The target is a nuclear transport factor 2 family protein from Caulobacteraceae.

Target sequence: MRTRMFAGAMAALALEGAAASAALADPRDEARVRQTVLAVPTNSDLRAFDAIAPLFAEQVVVDYTSLWGGTPDRMTPQALMTAWARVLPGFDATWHEIGEIEVRVTGDQASATTTVDARHWLGEGFWRVTGRYEFTLSRLEGRWRITRMALAATGEEGERALVERAVQRVAGGR

Starting minibinder sequence: EKTYAEELFENSDNSEDIIFIIQFYRLIELLELAKEAGDYDEEEFEFYLSMAGLYLDYFEKKGPGFNIEFLKELYDEVKN

Predicted structure:
């Protein structure tokens, strides 16, 4: 009886410990991560860069190599917003349609994935990219911050050169 | 199943009008989500309300050519 009771207590403590750990996890963390991820494309279509920058950690790995080649960049949110401000306002409009955001939270770390269908217009020009976004996040000072944002492009339609026209428009007047 | 937005993009050549309509409905959806969240989650309420506010700011700067005051009143109603 004592040996079985101790073994049962150890198993129960292990299960109770796992259950207590799960109970200590904030059930709102998945929603907060989903909200953080949703805000990036939504606010980018509004050119609301000041509302996007706080969503990132002070160092973020940005991997758009599936579309542009090269290697992933490590940058500040301010550098990322400067880069986007040089191109996004040059389009007449953009629209990022994203799918269901699948979230996984483990302690102070999280990952999120979603599909994206990004459409860009400038005059008679049109450019569309489809693919998947992958995000990695950390909980820092009580807030979820994106530490990695990667695009795995799977389809492309229209004129990729529209991006160069958008950049020239911002620079020129612009 | 296609969303209303996806059907509009597939059936229209006038992207500026379609973009405006979709952004209008997204603003309404955000306000409904904020109103619903206000009953149980202050953080979620503030999130949806702040995003709706960004849409109102965008519409004010763009000058949509229709009665934006209705949207402002709806926003204020949800906020209070």
């Amino acid at each position: 009886m004592r040996t079985r009771m101790f073994a049962g207590a150890m198993a129960a403590l292990a299960l109770e410990g796992a259950a207590a750990s799960a109970a200590l996890a904030d059930p709102r963390d998945e929603a907060r991560v989903r909200q953080t991820v949703l805000a990036v494309p939504t606010n980018s279509d509004l050119r609301a860069f000041d509302a996007i920058a706080p969503l990132f950690a002070e160092q973020v790995v940005v991997d758009y190599t599936s579309l542009w080649g090269g290697t992933p960049d490590r940058m500040t949110p301010q550098a990322l917003m400067t880069a986007w401000a040089r191109v996004l306002p040059g389009f007449d409009a953009t629209w990022h349609e994203i799918g269901e955001i699948e979230v996984r939270v483990t302690g102070d770390q999280a990952s999120a994935t979603t599909t994206v269908d990004a459409r860009h217009w400038l005059g008679e020009g049109f450019w569309r990219v489809t693919g998947r976004y992958e995000f990695t996040l950390s909980r820092l000072e009580g807030r979820w911050r994106i530490t990695r944002m990667a695009l795995a492009a799977t389809g492309e339609e229209g004129e990729r050169a529209l991006v160069e026209r958008a950049v020239q428009r911002v620079a020129g007047g612009r | 199943e296609k969303t209303y937005a996806e059907e509009l993009f597939e059936n229209s050549d006038n992207s500026e009008d379609i973009i405006f309509i979709i952004q209008f409905y997204r603003l309404i959806e955000l306000l409904e989500l904020a109103k619903e969240a206000g009953d149980y989650d202050e953080e979620e309420f503030e999130f949806y309300l702040s995003m709706a506010g960004l849409y109102l700011d965008y519409f004010e700067k763009k000058g949509p050519g229709f009665n934006i005051e209705f949207l402002k009143e709806l926003y204020d109603e949800v906020k209070n």

All structures and binding outcomes described here come from computation, and none is an experimental measurement.

## Candidate 1

Ile19Leu + Tyr55Phe + Leu71Lys is predicted to weaken binding. In the parent, the starting design, Ile19 (helix 2) rests against target Ala93 and Trp121, Tyr55 (helix 3) lies on target Thr42 and Leu46, and Leu71 (helix 4) has no stable contact. The candidate cannot be placed reliably on the target, so the responsible substitution is unknown. The parent is kept.

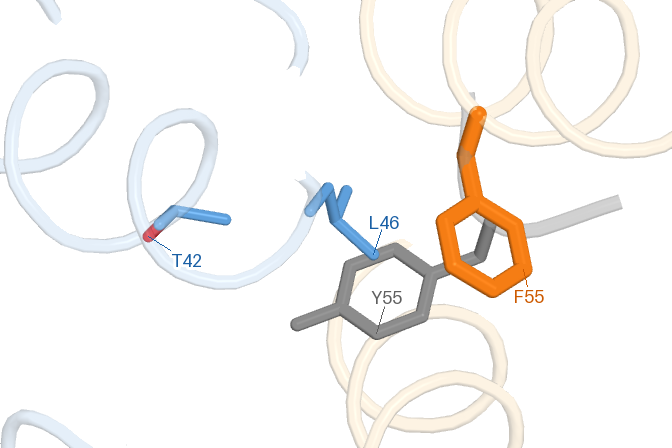
Binder Tyr55Phe beside target Thr42 and Leu46, with the old side chain gray, the new one orange and target residues blue. In every panel, a dashed line is a polar contact in that particular model; the text counts only contacts that most of the models share.

## Candidate 2

With Glu44Leu, the modelled interface deteriorates sharply, and the parent stands. Glu44, in helix 3, only grazes target Gln35, and the leucine variant has no dependable binding position. That faint contact does not explain the loss, although a hydrophobic side chain may be ill suited to the nearby target Arg28 and Arg32.

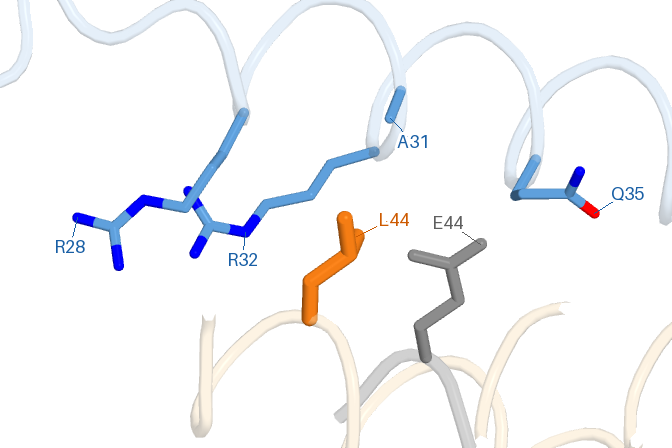
Binder Glu44Leu with target Arg28, Ala31, Arg32 and Gln35.

## Candidate 3

Ile22Leu is predicted to boost binding greatly. Both side chains lie against target Trp95 from helix 2, but the binder shifts. Its Gln23 now also meets Trp95, while its Arg26 gains a hydrogen bond to target Thr42 and a salt bridge to target Glu97. Leucine branches farther from the backbone than isoleucine, which may let the helix settle better against the indole ring. This candidate becomes the parent.

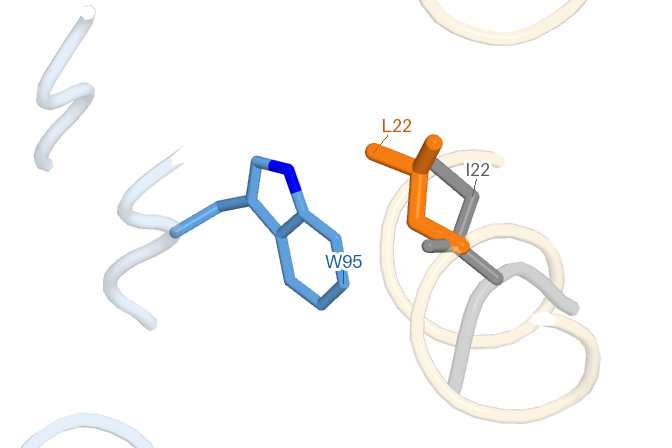
Binder Ile22Leu next to target Trp95.

## Candidate 4

Ser12Gly + Asp13Glu + Ile19Ala is predicted to diminish binding and is dropped. Loop positions 12 and 13 make no lasting contact before or after. Ile19 covers target Ala93 and Trp121, whereas alanine just brushes Ala93. The binder moves, gaining a salt bridge from Asp41 to target Arg28 but losing those from Arg26 to target Glu97 and from Glu44 to Arg28. Reduced hydrophobic coverage is a plausible cause, though the loop changes may contribute.

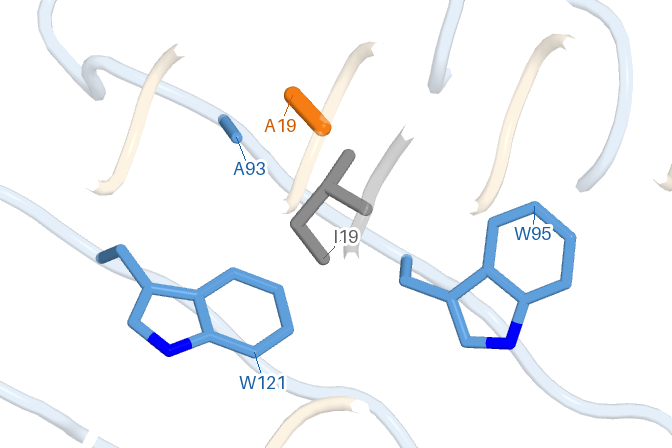
Binder Ile19Ala with target Ala93, Trp95 and Trp121.

## Candidate 5

Ile18Leu leaves predicted binding essentially unchanged. Ile18, in helix 2, has no consistent contact, and leucine reaches only the fringe of target Trp121. The position appears too peripheral for this exchange to matter, and the parent keeps isoleucine.

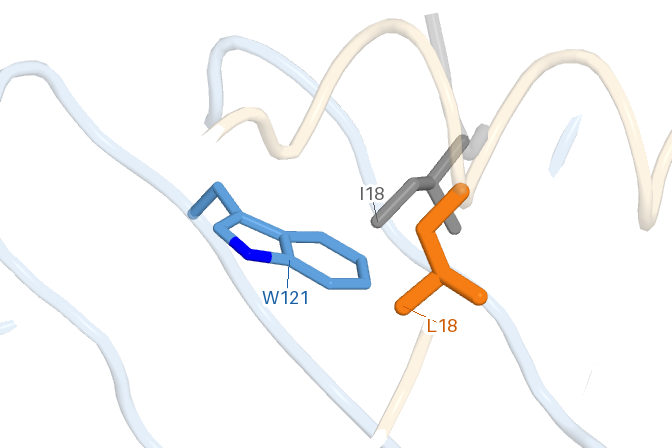
Binder Ile18Leu near target Trp121.

## Candidate 6

The modelled interface deteriorates markedly with Ile19Leu + Phe47His + Tyr48Leu. Leu19 keeps target Trp121 but trades Ala93 for Trp95. In helix 3, Phe47 lies against target Gln35, Ala39 and Leu55, while histidine only skims target Leu55 and Arg143. Leu48 retains the tyrosine's contact with Gln35. The binder shifts, and its Arg26 and Glu44 lose their salt bridges. No single substitution can be blamed, and none is retained.

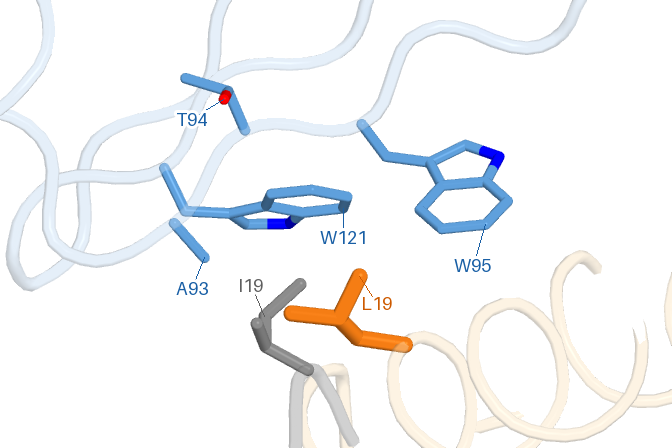
Binder Ile19Leu with target Ala93, Thr94, Trp95 and Trp121.

## Candidate 7

Glu44Ala is predicted to weaken binding, so the parent is kept. In this parent, Glu44 forms salt bridges with target Arg28 and Arg32, lies against Arg32 and Gln35, and has a backbone hydrogen bond with Gln35. Alanine makes only glancing contact with Arg32 and Gln35. Binder Glu6 gains a salt bridge to target Arg128, but binder Arg26 loses its own to target Glu97. Together with the leucine result, this suggests that position 44 needs a negative charge facing the arginines.

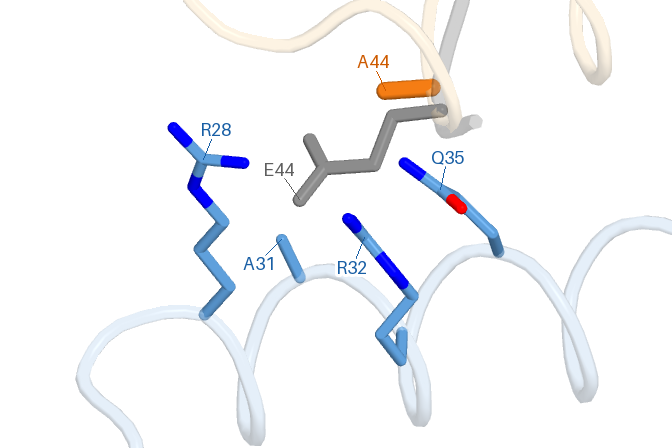
Binder Glu44Ala with target Arg28, Ala31, Arg32 and Gln35.

## Candidate 8

Phe9Leu + Arg26Thr + Leu30Ala is predicted to diminish binding severely and is set aside. Phe9, in helix 1, rests on target Arg119, a contact that leucine lacks. Arg26 engages target Thr42, Trp95 and Glu97, but the binder now docks differently, with Thr26 beside target Gln35 and Leu38. The faint contact at position 30 moves from target Leu38 and Thr42 to Gln35. Shrinking these side chains together probably removes anchors of the original arrangement.

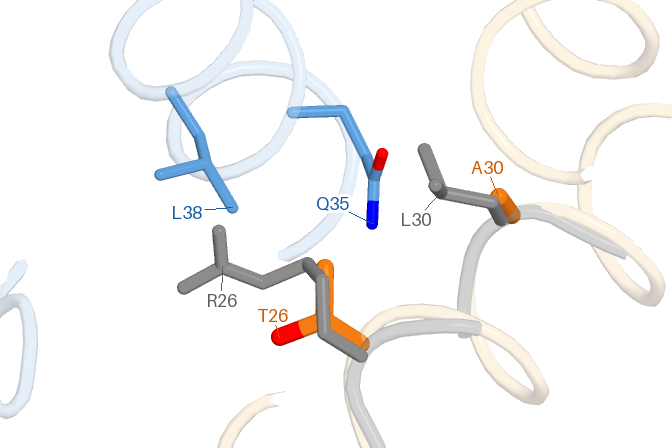
Binder Arg26Thr + Leu30Ala with target Gln35 and Leu38, the old binder overlaid on the new pose.

## Candidate 9

For Leu8Lys + Met51Arg + Leu54Ile, the modelled interface deteriorates greatly. Leu8, in helix 1, makes no regular contact. In helix 3, Met51 nestles against target Leu38, Ala39 and Thr42, and Leu54 meets target Ala48. No reliable complex emerges for the candidate. A charged arginine on this largely nonpolar patch may be costly, but it is not tested alone. The parent is unchanged.

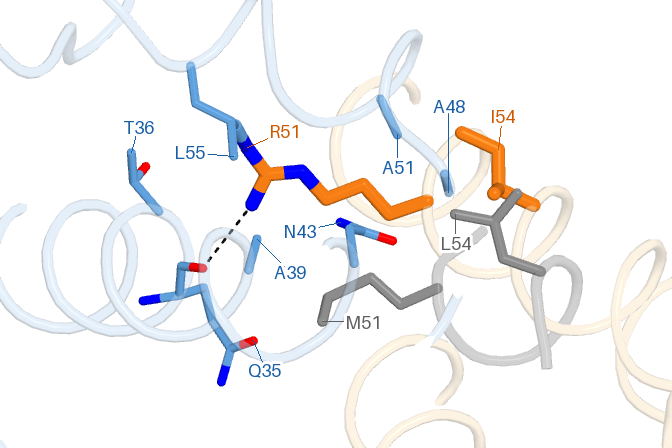
Binder Met51Arg + Leu54Ile with target Gln35, Thr36, Ala39, Asn43, Ala48, Ala51 and Leu55.

## Candidate 10

Tyr55Glu is predicted to weaken binding and is not adopted. Glutamate still touches target Leu46, as tyrosine does, but the binder shifts. Its Thr3 gains a hydrogen bond to target Glu97, while its Arg26 loses bonds to target Thr42 and Glu97, and its Glu44 parts from target Arg28. A carboxylate is probably a poorer partner for leucine than a broad aromatic ring.

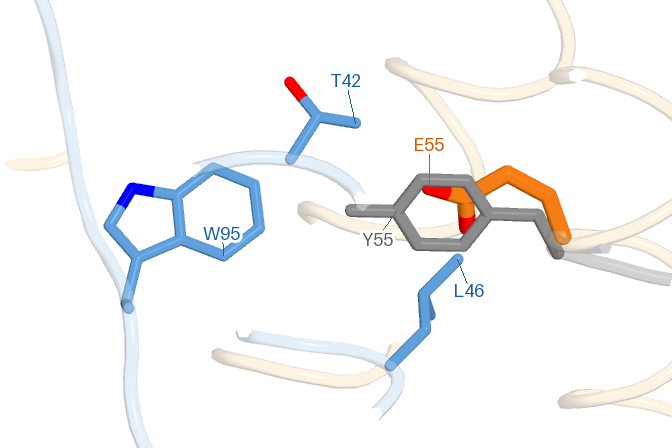
Binder Tyr55Glu with target Thr42, Leu46 and Trp95.

## Candidate 11

A large drop in predicted binding follows Ala5Lys + Leu22Met + Tyr48Leu, and the parent stays. Position 5, in helix 1, has no stable contact in either form. Met22 meets target Trp95 as leucine does, while position 48 leaves target Gln35 for a light touch on target Asn43. The binder takes up a different orientation. Tyr48Leu also appears in candidate 6, which hints that the tyrosine matters without establishing it.

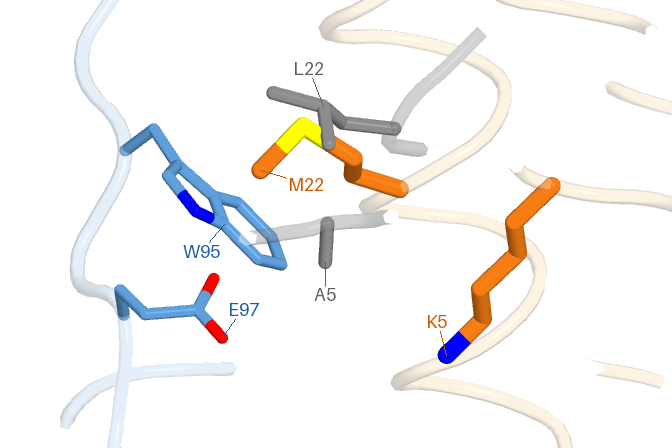
Binder Leu22Met + Ala5Lys with target Trp95 and Glu97.

## Candidate 12

Phe9Asn + Gln23Asn + Tyr58Arg is predicted to diminish binding substantially. Position 9 exchanges its contact with target Arg119 for a hydrogen bond to target Trp121. The shorter Asn23 scarcely reaches target Trp95, and Arg58, in helix 3, keeps the tyrosine's contact with target Leu46. As the binder shifts, its Arg26 switches from target Glu97 to Asp45, and its Glu44 loses target Arg28. The new polar contacts seem not to repay the lost aromatic surface, and the parent is retained.

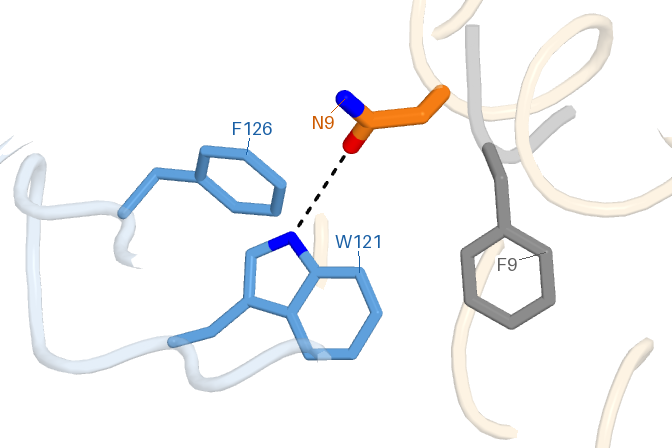
Binder Phe9Asn with target Trp121 and Phe126, the old binder overlaid on the new pose.

## Candidate 13

The modelled interface improves with Ser15Ile + Gln23Phe + Phe47Gln. In helix 2, Ile15 reaches target Trp121, where serine has no steady partner, and Phe23 extends the glutamine's contact with target Trp95 to Asp45 and Leu46. Gln47 keeps target Gln35 but gives up target Ala39 and Leu55. Binder Arg26 now pairs with Asp45 instead of target Glu97, and binder Leu30 settles on target Thr42. Added hydrophobic burial is a likely benefit, although the individual effects are unresolved. This candidate is the new parent.

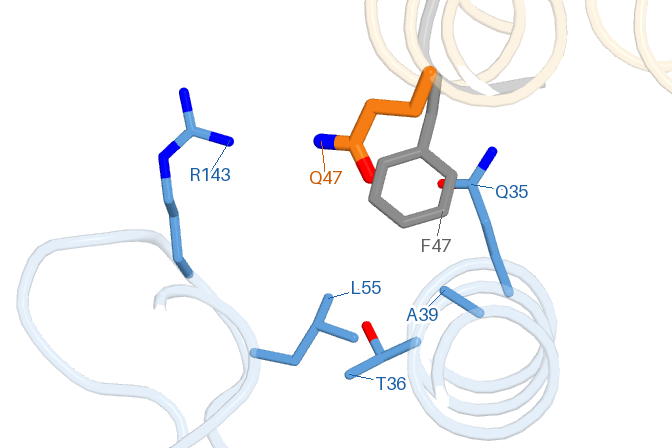
Binder Phe47Gln with target Gln35, Thr36, Ala39, Leu55 and Arg143.

## Candidate 14

Leu22Lys + Phe23Gln + Met51Gln is predicted to weaken binding and is discarded. Lys22 stays against target Trp95 and adds a salt bridge to target Glu97. Gln23 keeps Trp95 but loses target Asp45 and Leu46. Where Met51 fits against target Ala39, Thr42 and Asn43, glutamine merely grazes Ala39 and Asn43. The binder also shifts, and the added salt bridge apparently cannot offset the thinner nonpolar contact.

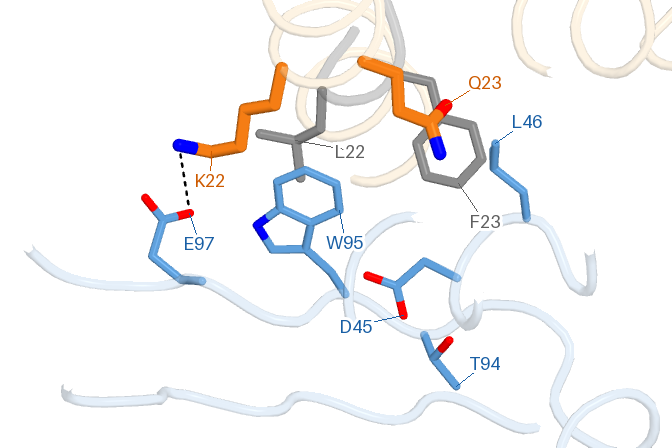
Binder Phe23Gln + Leu22Lys with target Asp45, Leu46, Thr94, Trp95 and Glu97.

## Candidate 15

Tyr55Gln is predicted to diminish binding strongly, leaving the parent in place. Here Tyr55 lies on target Thr42 and Leu46 and hydrogen-bonds to the Thr42 backbone. Glutamine keeps only Leu46, and binder Leu30 also loses Thr42. Since glutamate fares poorly too, the reach and ring of tyrosine probably matter more than simply avoiding a charge.

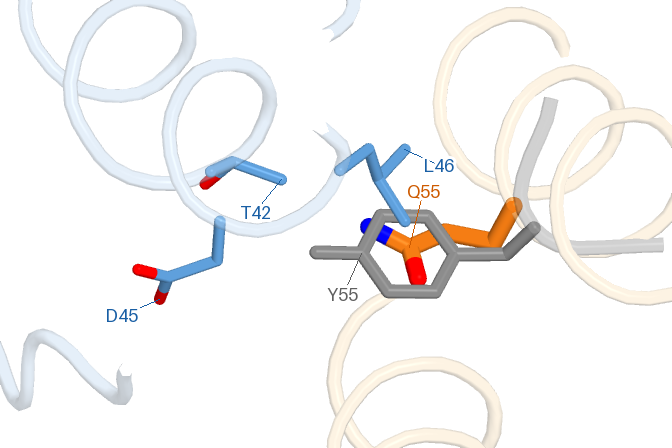
Binder Tyr55Gln with target Thr42, Asp45 and Leu46.

## Final design

The best design overall is candidate 13, which carries Ser15Ile + Ile22Leu + Gln23Phe + Phe47Gln relative to the start. Its interface is modelled with confidence, and it is predicted to bind far better than the starting design.

Final sequence: EKTYAEELFENSDNIEDIIFILFFYRLIELLELAKEAGDYDEEEFEQYLSMAGLYLDYFEKKGPGFNIEFLKELYDEVKN

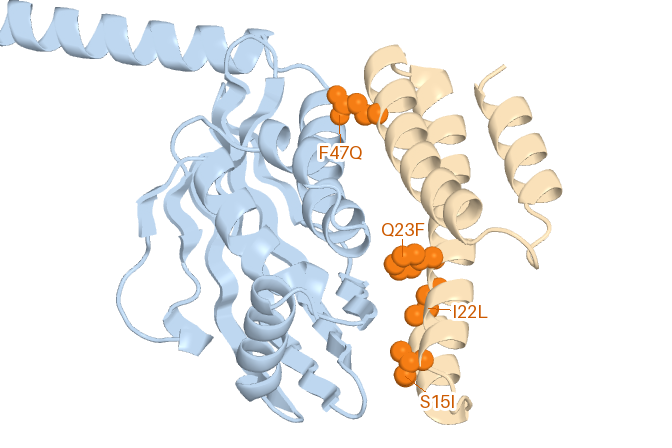
The whole final complex, with the target pale blue, the binder pale orange and side chains that differ from the start as orange spheres.

The predictions favor hydrophobic coverage of the target's strand residues Ala93, Trp95 and Trp121, supplied by binder Phe9, Ile15, Ile19, Leu22 and Phe23. Leucine over isoleucine at position 22 is the clearest individual gain. Binder Arg26 links this surface to the target's helical region, lying on Trp95 and Thr42 and pairing with Asp45.

Along the target's helices, the predictions favor nonpolar Met51 against Ala39 and Thr42, and aromatic Tyr55 and Tyr58 against Leu46. Binder Gln47 and Tyr48 both meet target Gln35, and an acidic Glu44 complements target Arg28 and Arg32. Single substitutions support the choices at binder positions 22, 44 and 55, while the other preferences are inferred from combined changes and contacts.

The predictions argue against removing the charge at position 44 or replacing Tyr55 with glutamate or glutamine. Less directly, they disfavor shortening Arg26 and making the hydrophobic anchors smaller or more polar, even when this adds a hydrogen bond or salt bridge.